The target is a DUF3846 domain-containing protein from Actinomycetes, possibly just one domain of it. The site is a mostly helical surface, with some loop and strand residues.

Target sequence: MTTTTRLAVKVTPDGRTERLDLGADAYPVLSGAVEGLIEPVTLTADLEFYVNEDGWAQFGGAHRNPTAEAAQWAILGGANLIVGPAVFTGGLDEEGETLGLSEEHAQQIEQLAAAVRGAA

Starting nanobody (VHH): QLQLQESGPGLVKPSETLSLTCTVSGGPVTDILMPMSWIRQPPGKGLEWIGHIYANGRSNYNPSLKNRVTISVDTSKNQFSLKLSSVTAADTAVYYCARTVGLFLYLYSRGQGTLVTVSS

The predicted pose of the binder on its target:
Amino acid sequence: MTTTTRLAVKVTPDGRTERLDLGADAYPVLSGAVEGLIEPVTLTADLEFYVNEDGWAQFGGAHRNPTAEAAQWAILGGANLIVGPAVFTGGLDEEGETLGLSEEHAQQIEQLAAAVRGAA
Amino acid sequence: QLQLQESGPGLVKPSETLSLTCTVSGGPVTDILMPMSWIRQPPGKGLEWIGHIYANGRSNYNPSLKNRVTISVDTSKNQFSLKLSSVTAADTAVYYCARTVGLFLYLYSRGQGTLVTVSS
């Protein structure tokens, strides 16, 4: 099996996950997955997620993303409301390019999303 | 499957320190996104959140208990622990360790619980 070299995990508001390959140019993958212009949320040097920059206007409050909110809370100790899909990635390289997730981070994100789904 | 097992003395004398250990198997004790929590249920009462600790060491405690509570992690033993000082009969309860989302909105995994009685 070919492993993804630049791994991302998309998490939808209902807690479903999808692994994505960011490829050589991450922007089209990120923009497509969040359905618009991207806005980063930095968690650590090695972990970020992207959301739709206009997500509140486009998705509204009915499509909050509790998985992404929980991730912010876990790392930052506070959380903005997150609406719509969130795409988790690694950090940035020294040129500002988006890095892929480690397998460990991807599994942790998938397990968090599963916990959110299981509570429904 | 993450498995959690509480251990410690079932009987603690008033004014002493209640000390419990949670041993984790089936996965690491730390997870960057899901904290480890201590919860208790006094006889005839509902569940009471005691506190939690994240992988980065950040802890939050129930304000009513925070002056008496310490939660810590030993990654080398894959354990986390609770110390509750200056106990009284009011601290008699079934104590649970759990991996949770947020404070304890969702229980990802929970131990079977251990009764601790505070009595002369």

Every structure and binding outcome here is computed rather than measured. Numbering runs sequentially along each chain, not by an antibody scheme. Each design edits the best one so far, called the parent.

## Design 1: R58D

Binder Arg58, in CDR2, has no assignable contacts, since the starting nanobody cannot be placed reliably. Predicted binding deteriorates, and the parent stays. The variant's placement is also uncertain, so contacts offer no explanation.

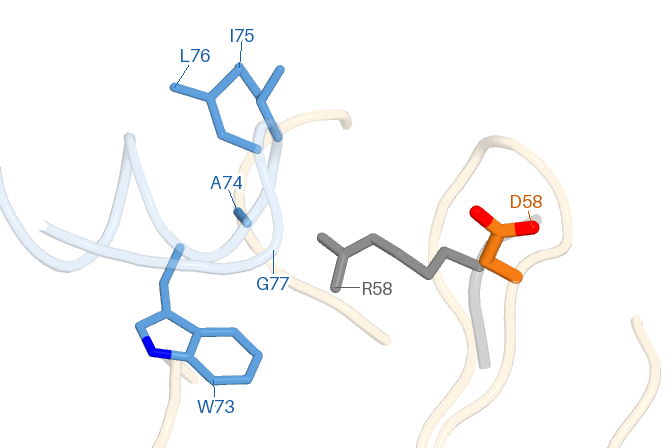
R58D near target Trp73 to Gly77, with the old side chain gray, the new one orange and target residues blue. Throughout, dashed lines are the polar contacts of just the one model drawn; the discussion ignores those that don't recur across predictions.

## Design 2: L103Y

Binder Leu103, in CDR3, likewise has no assignable contacts. The predicted change in binding is a large increase, making this the parent. Tyr103 packs against target Glu69, Ala70, Trp73 and Ala79 and hydrogen-bonds to Glu69. A broad ring with a polar tip probably anchors this mixed patch.

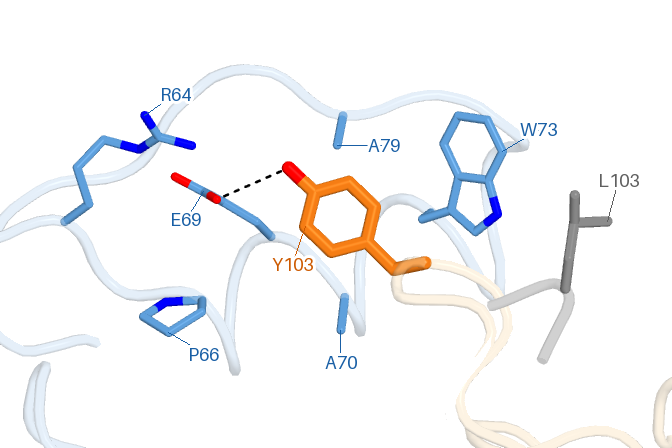
L103Y near target Glu69, Ala70, Trp73 and Ala79, with the old binder laid onto the new pose.

## Design 3: G57L/G102P

Binder Gly57 (CDR2) makes no consistent contact, and Gly102 (CDR3) grazes target Trp73. With these edits, modelled binding improves, and both are kept. Their contacts are unchanged; replacing flexible glycines may stiffen the loops.

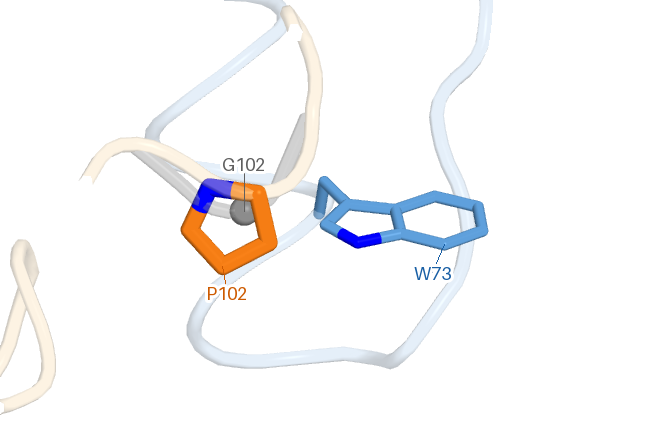
G102P beside target Trp73.

## Design 4: M34V/F104M

Binder Met34 (CDR1) rests on target Gln111 and Leu112, and Phe104 (CDR3) on target Pro66 and Val116. We'd expect much weaker binding than the parent's, so both edits are dropped. No reliable placement remains, perhaps because a shorter side chain and a lost ring leave hydrophobic surface uncovered.

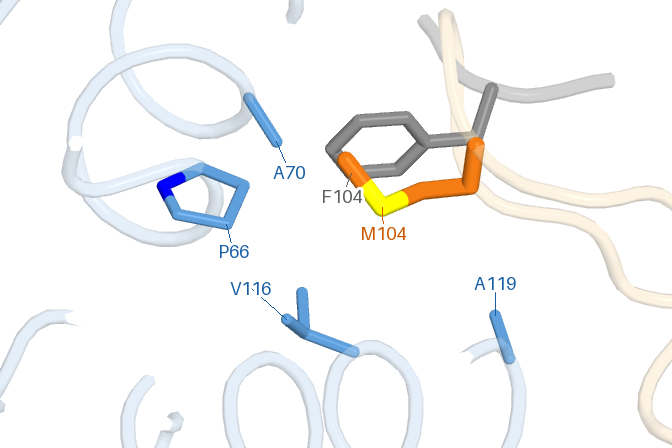
F104M near target Pro66, Ala70, Val116 and Ala119.

## Design 5: D31N/P35A

In CDR1, Asp31 lies against target Gln108, while Pro35 has no lasting contact. Predicted binding improves, and both edits carry forward. Asn31 adds a hydrogen bond to target Gln111. Binder Asn56 and Arg58 gain hydrogen bonds to the target backbone at Ile75 and Trp73 respectively, and Phe104 reaches target Ala70. Either edit could be helping the nanobody settle.

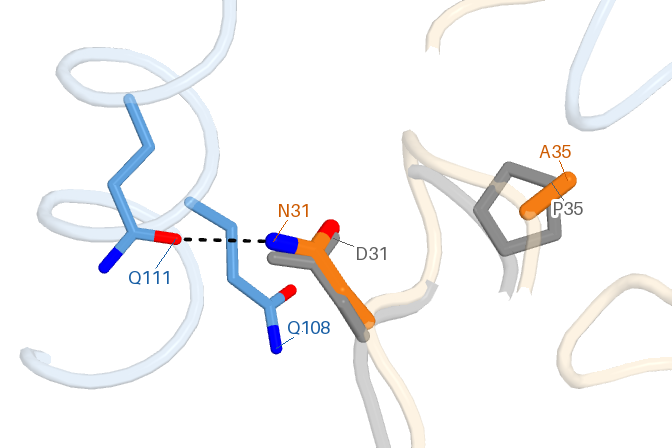
D31N/P35A with target Gln108 and Gln111.

## Design 6: N31T/I32E/L33Y/Y103V

Binder Asn31 contacts target Gln108 and Gln111, Ile32 meets target Ile75, and Leu33 nestles among target Ala71, Ile75, Gln108, Ile109 and Leu112. Binder Tyr103 covers the patch around target Glu69. The computed result is a large decrease in binding, and the parent stands. The complex becomes uncertain. Charge and bulk in a greasy groove could be responsible, as could losing the ring at 103.

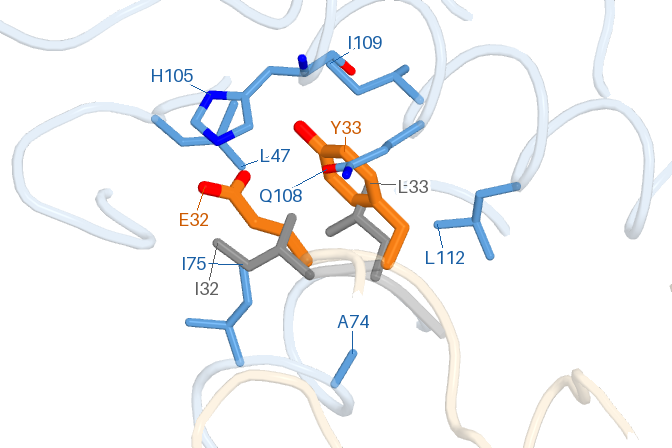
L33Y and I32E, laid onto the parent's pose, near target Ile75, Ile109 and Leu112.

## Design 7: N31S

Binder Asn31 packs against target Gln108 and hydrogen-bonds to Gln111. When serine replaces it, predicted binding weakens, so asparagine stays. Ser31, probably too short for that bond, only brushes target Gln108, and binder Met34 loses target Leu112.

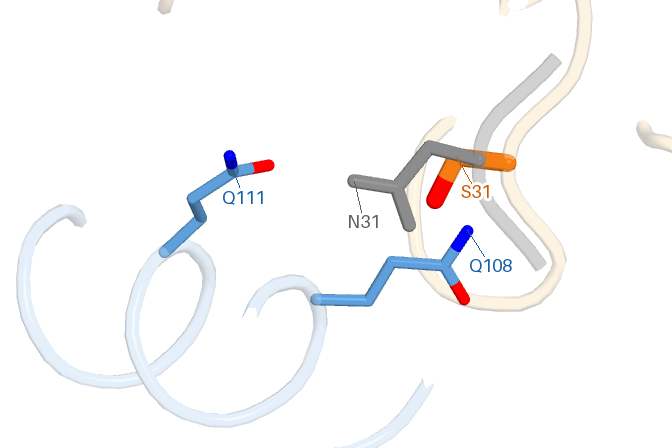
N31S beside target Gln108 and Gln111.

## Design 8: T30N/N31H/S59T/Y108D

In CDR1, Thr30 grazes target Gln108 and Asn31 engages both glutamines. Ser59 (CDR2) has no stable contact, and Tyr108 (CDR3) leans on target Gln111. We'd expect stronger binding, and this becomes the parent.

His31 preserves asparagine's contacts, while the other new residues make no consistent ones. The backbone of binder Ile32 gains a hydrogen bond to target Gln108, although Leu33 loses that glutamine and Met34 loses target Leu112. CDR1 may sit better, but no single edit can be credited.

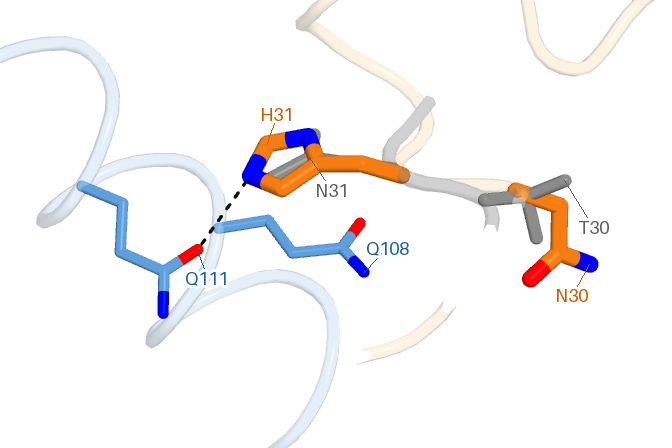
N31H and T30N with target Gln108 and Gln111.

## Design 9: R58K/F104I

Binder Arg58 hydrogen-bonds to the target backbone at Trp73 and Ala74, and Phe104 spans target Ala70, Ala115, Val116 and Ala119. Predicted binding holds about steady, and the parent is retained. Lys58 merely skims target Gly77, and Ile104 keeps only target Val116. The thinner contacts don't explain the tie; preserving charge and hydrophobicity may suffice.

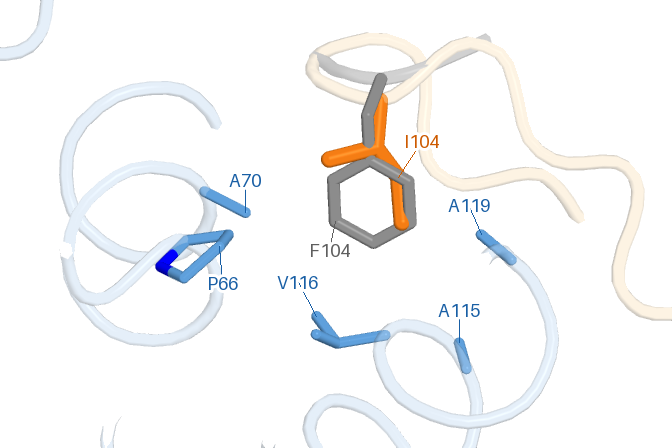
F104I near target Ala70, Ala115, Val116 and Ala119.

## Design 10: M34H

Binder Met34 rests on target Gln111. The modelled effect is a large decrease in binding, so methionine stays. His34 scarcely reaches target Gln111 and Leu112, though binder Leu33 regains target Gln108. A rigid polar ring probably fits less well than a flexible nonpolar chain.

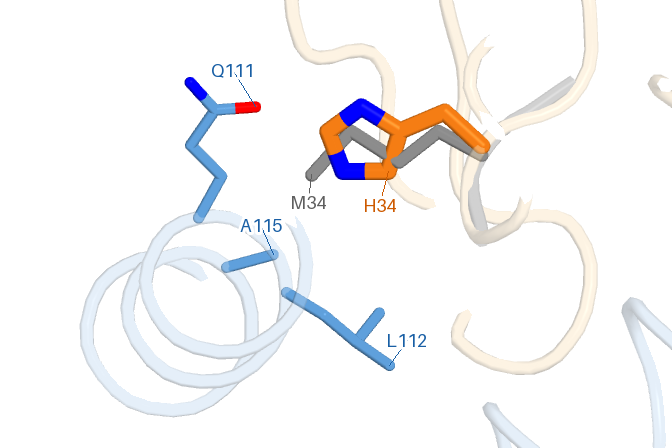
M34H near target Gln111, Leu112 and Ala115.

## Design 11: I32L/M34V/R58Q/F104Y

Binder Ile32 contacts target Ile75, His105 and Gln108, and Met34 meets target Gln111. Arg58 holds the target backbone, and Phe104 covers the patch around target Val116. With these edits, predicted binding is greatly weakened, and none is kept.

Leu32 loses target His105, Val34 only grazes target Leu112, and Gln58 bonds to target Ala74 alone. Tyr104 shifts to target Pro66 and Ala70, hydrogen-bonding to Glu69. That bond and new packing by binder Leu33 and Tyr54 apparently cannot offset the losses.

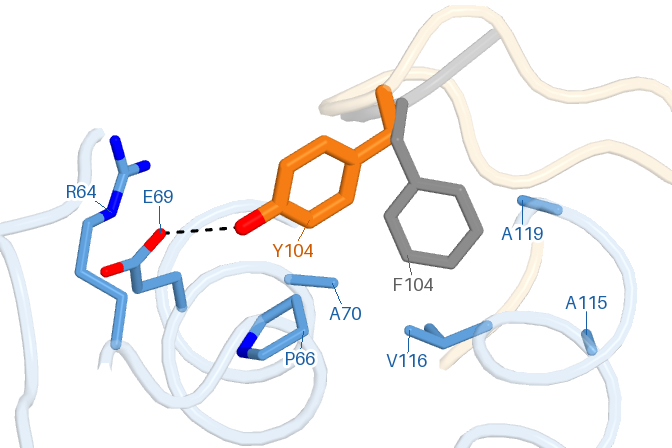
F104Y near target Pro66, Glu69, Ala70 and Val116.

## Design 12: N56T

Binder Asn56, in CDR2, hydrogen-bonds to the backbone of target Ile75. We'd expect weaker binding than the parent's, and the edit is dropped. Thr56 just brushes target Ala74 and Ile75, probably lacking the reach for that bond. Binder Ile32 also loses target His105.

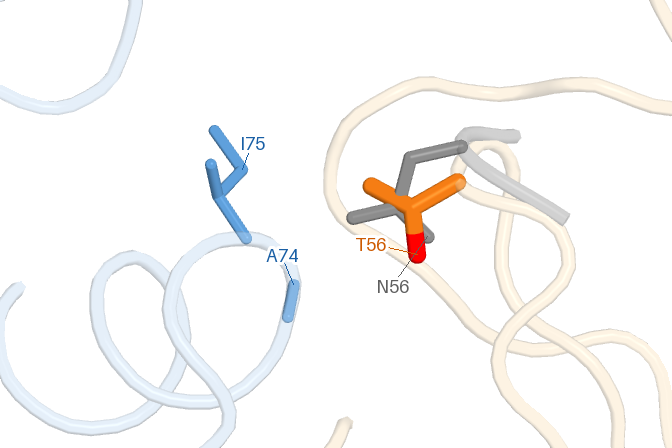
N56T beside target Ala74 and Ile75.

## Design 13: L33H/V101I

Binder Leu33 sits among target Ala71, Ile75, Ile109 and Leu112, and Val101 (CDR3) shares that Leu112. Predicted binding deteriorates sharply, so the parent stays. The variant has no dependable placement. Burying polar histidine is a plausible cause, but crowding by isoleucine cannot be excluded.

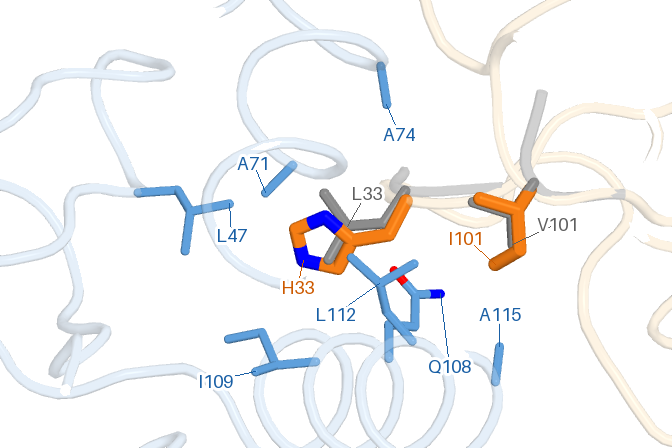
L33H/V101I, laid onto the parent's pose, near target Ala71, Ile109 and Leu112.

## Design 14: I32P/V101K

Binder Ile32 lies on target Ile75 and His105, its backbone bonding to target Gln108, while Val101 meets target Leu112. The prediction is a large decrease in binding, and neither edit is kept. Placement is again unreliable. Proline lacks a backbone NH and lysine brings charge to a nonpolar contact, so either could be at fault.

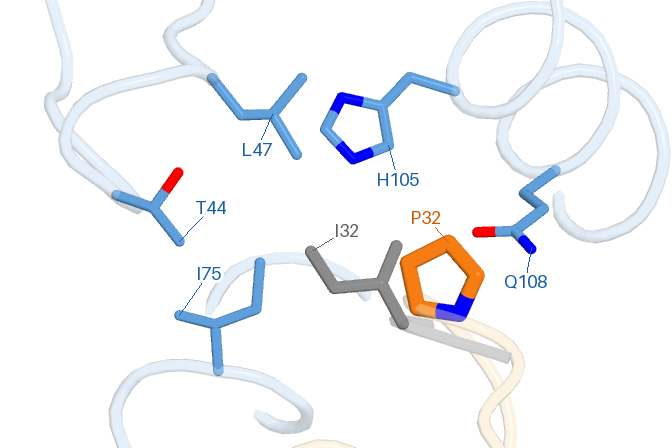
I32P, laid onto the parent's pose, near target Ile75, His105 and Gln108.

## Design 15: Y106G

Binder Tyr106, in CDR3, lies across target Ala115, Gly118 and Ala119. When glycine is introduced, modelled binding is greatly weakened, so tyrosine stays. Gly106 makes no lasting contact, binder Val101 slides from target Leu112 to Ala115, and Tyr103 loses target Glu69, though CDR1 gains some packing. The ring probably braces CDR3 against this flat stretch of helix.

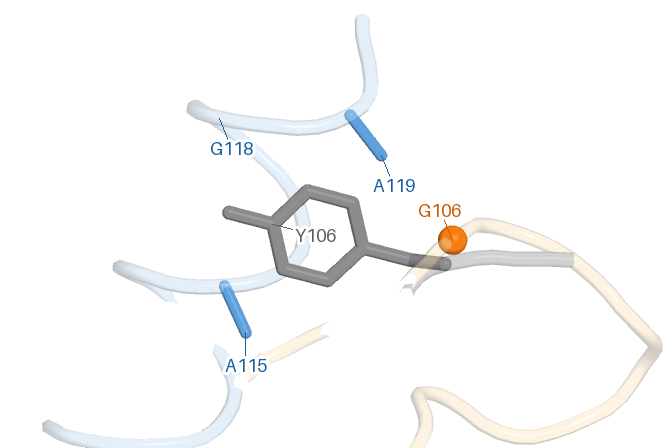
Y106G beside target Ala115, Gly118 and Ala119.

## Design 16: Y54V/Y103L

Binder Tyr54 (CDR2) rests on target Ala74, and Tyr103 contacts target Glu69, Ala70, Trp73 and Ala79. We'd expect far weaker binding, and the parent stands. Val54 hardly reaches target Ala74, while Leu103 loses target Ala79 and the Glu69 hydrogen bond. Other contacts rearrange, with binder Phe104 and Tyr106 both leaving target Ala115. This fits design 2, although Y54V may contribute.

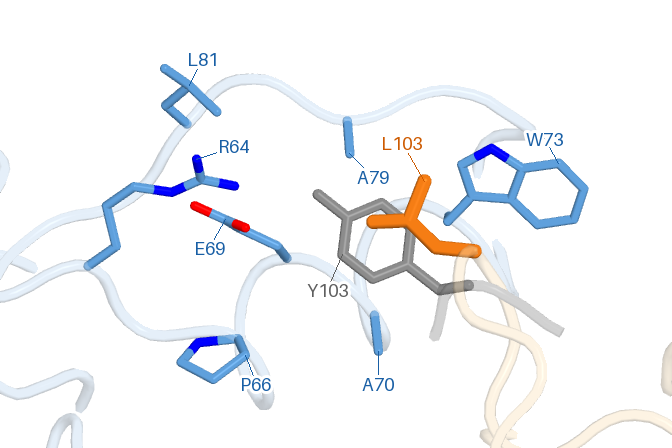
Y103L near target Glu69, Ala70, Trp73 and Ala79.

## What the predictions favor

Design 8 is the best overall, predicted to bind far better than the start. It carries T30N/D31H/P35A/G57L/S59T/G102P/L103Y/Y108D.

Final sequence: QLQLQESGPGLVKPSETLSLTCTVSGGPVNHILMAMSWIRQPPGKGLEWIGHIYANLRTNYNPSLKNRVTISVDTSKNQFSLKLSSVTAADTAVYYCARTVPYFLYLDSRGQGTLVTVSS

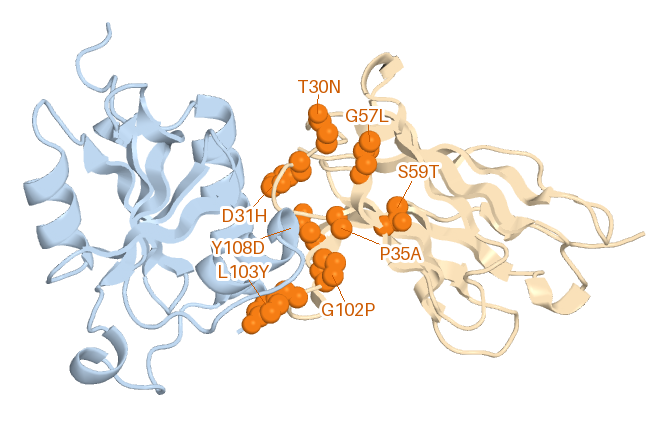
The final complex, with the target pale blue, the binder pale orange and side chains that differ from the start as orange spheres.

The predictions favor aromatic rings in CDR3: Tyr103 to pack by target Trp73 and bond to Glu69, and Tyr106 to cover the small residues around target Gly118. They also favor nonpolar binder residues at 32, 33 and 101 around target Ile75 and Leu112, though that evidence comes from combined edits, and flexible methionine at 34. Binder position 104 appears to suit phenylalanine or isoleucine against target Val116.

Around this core, the favored polar side chains reach hydrogen-bond partners: histidine or asparagine at binder position 31 for target Gln111, and Asn56 and, less strictly, Arg58 for the target backbone. The predictions argue against shortening 31 or 56, removing the ring at 103 or 106, or putting charged or polar groups into the hydrophobic core.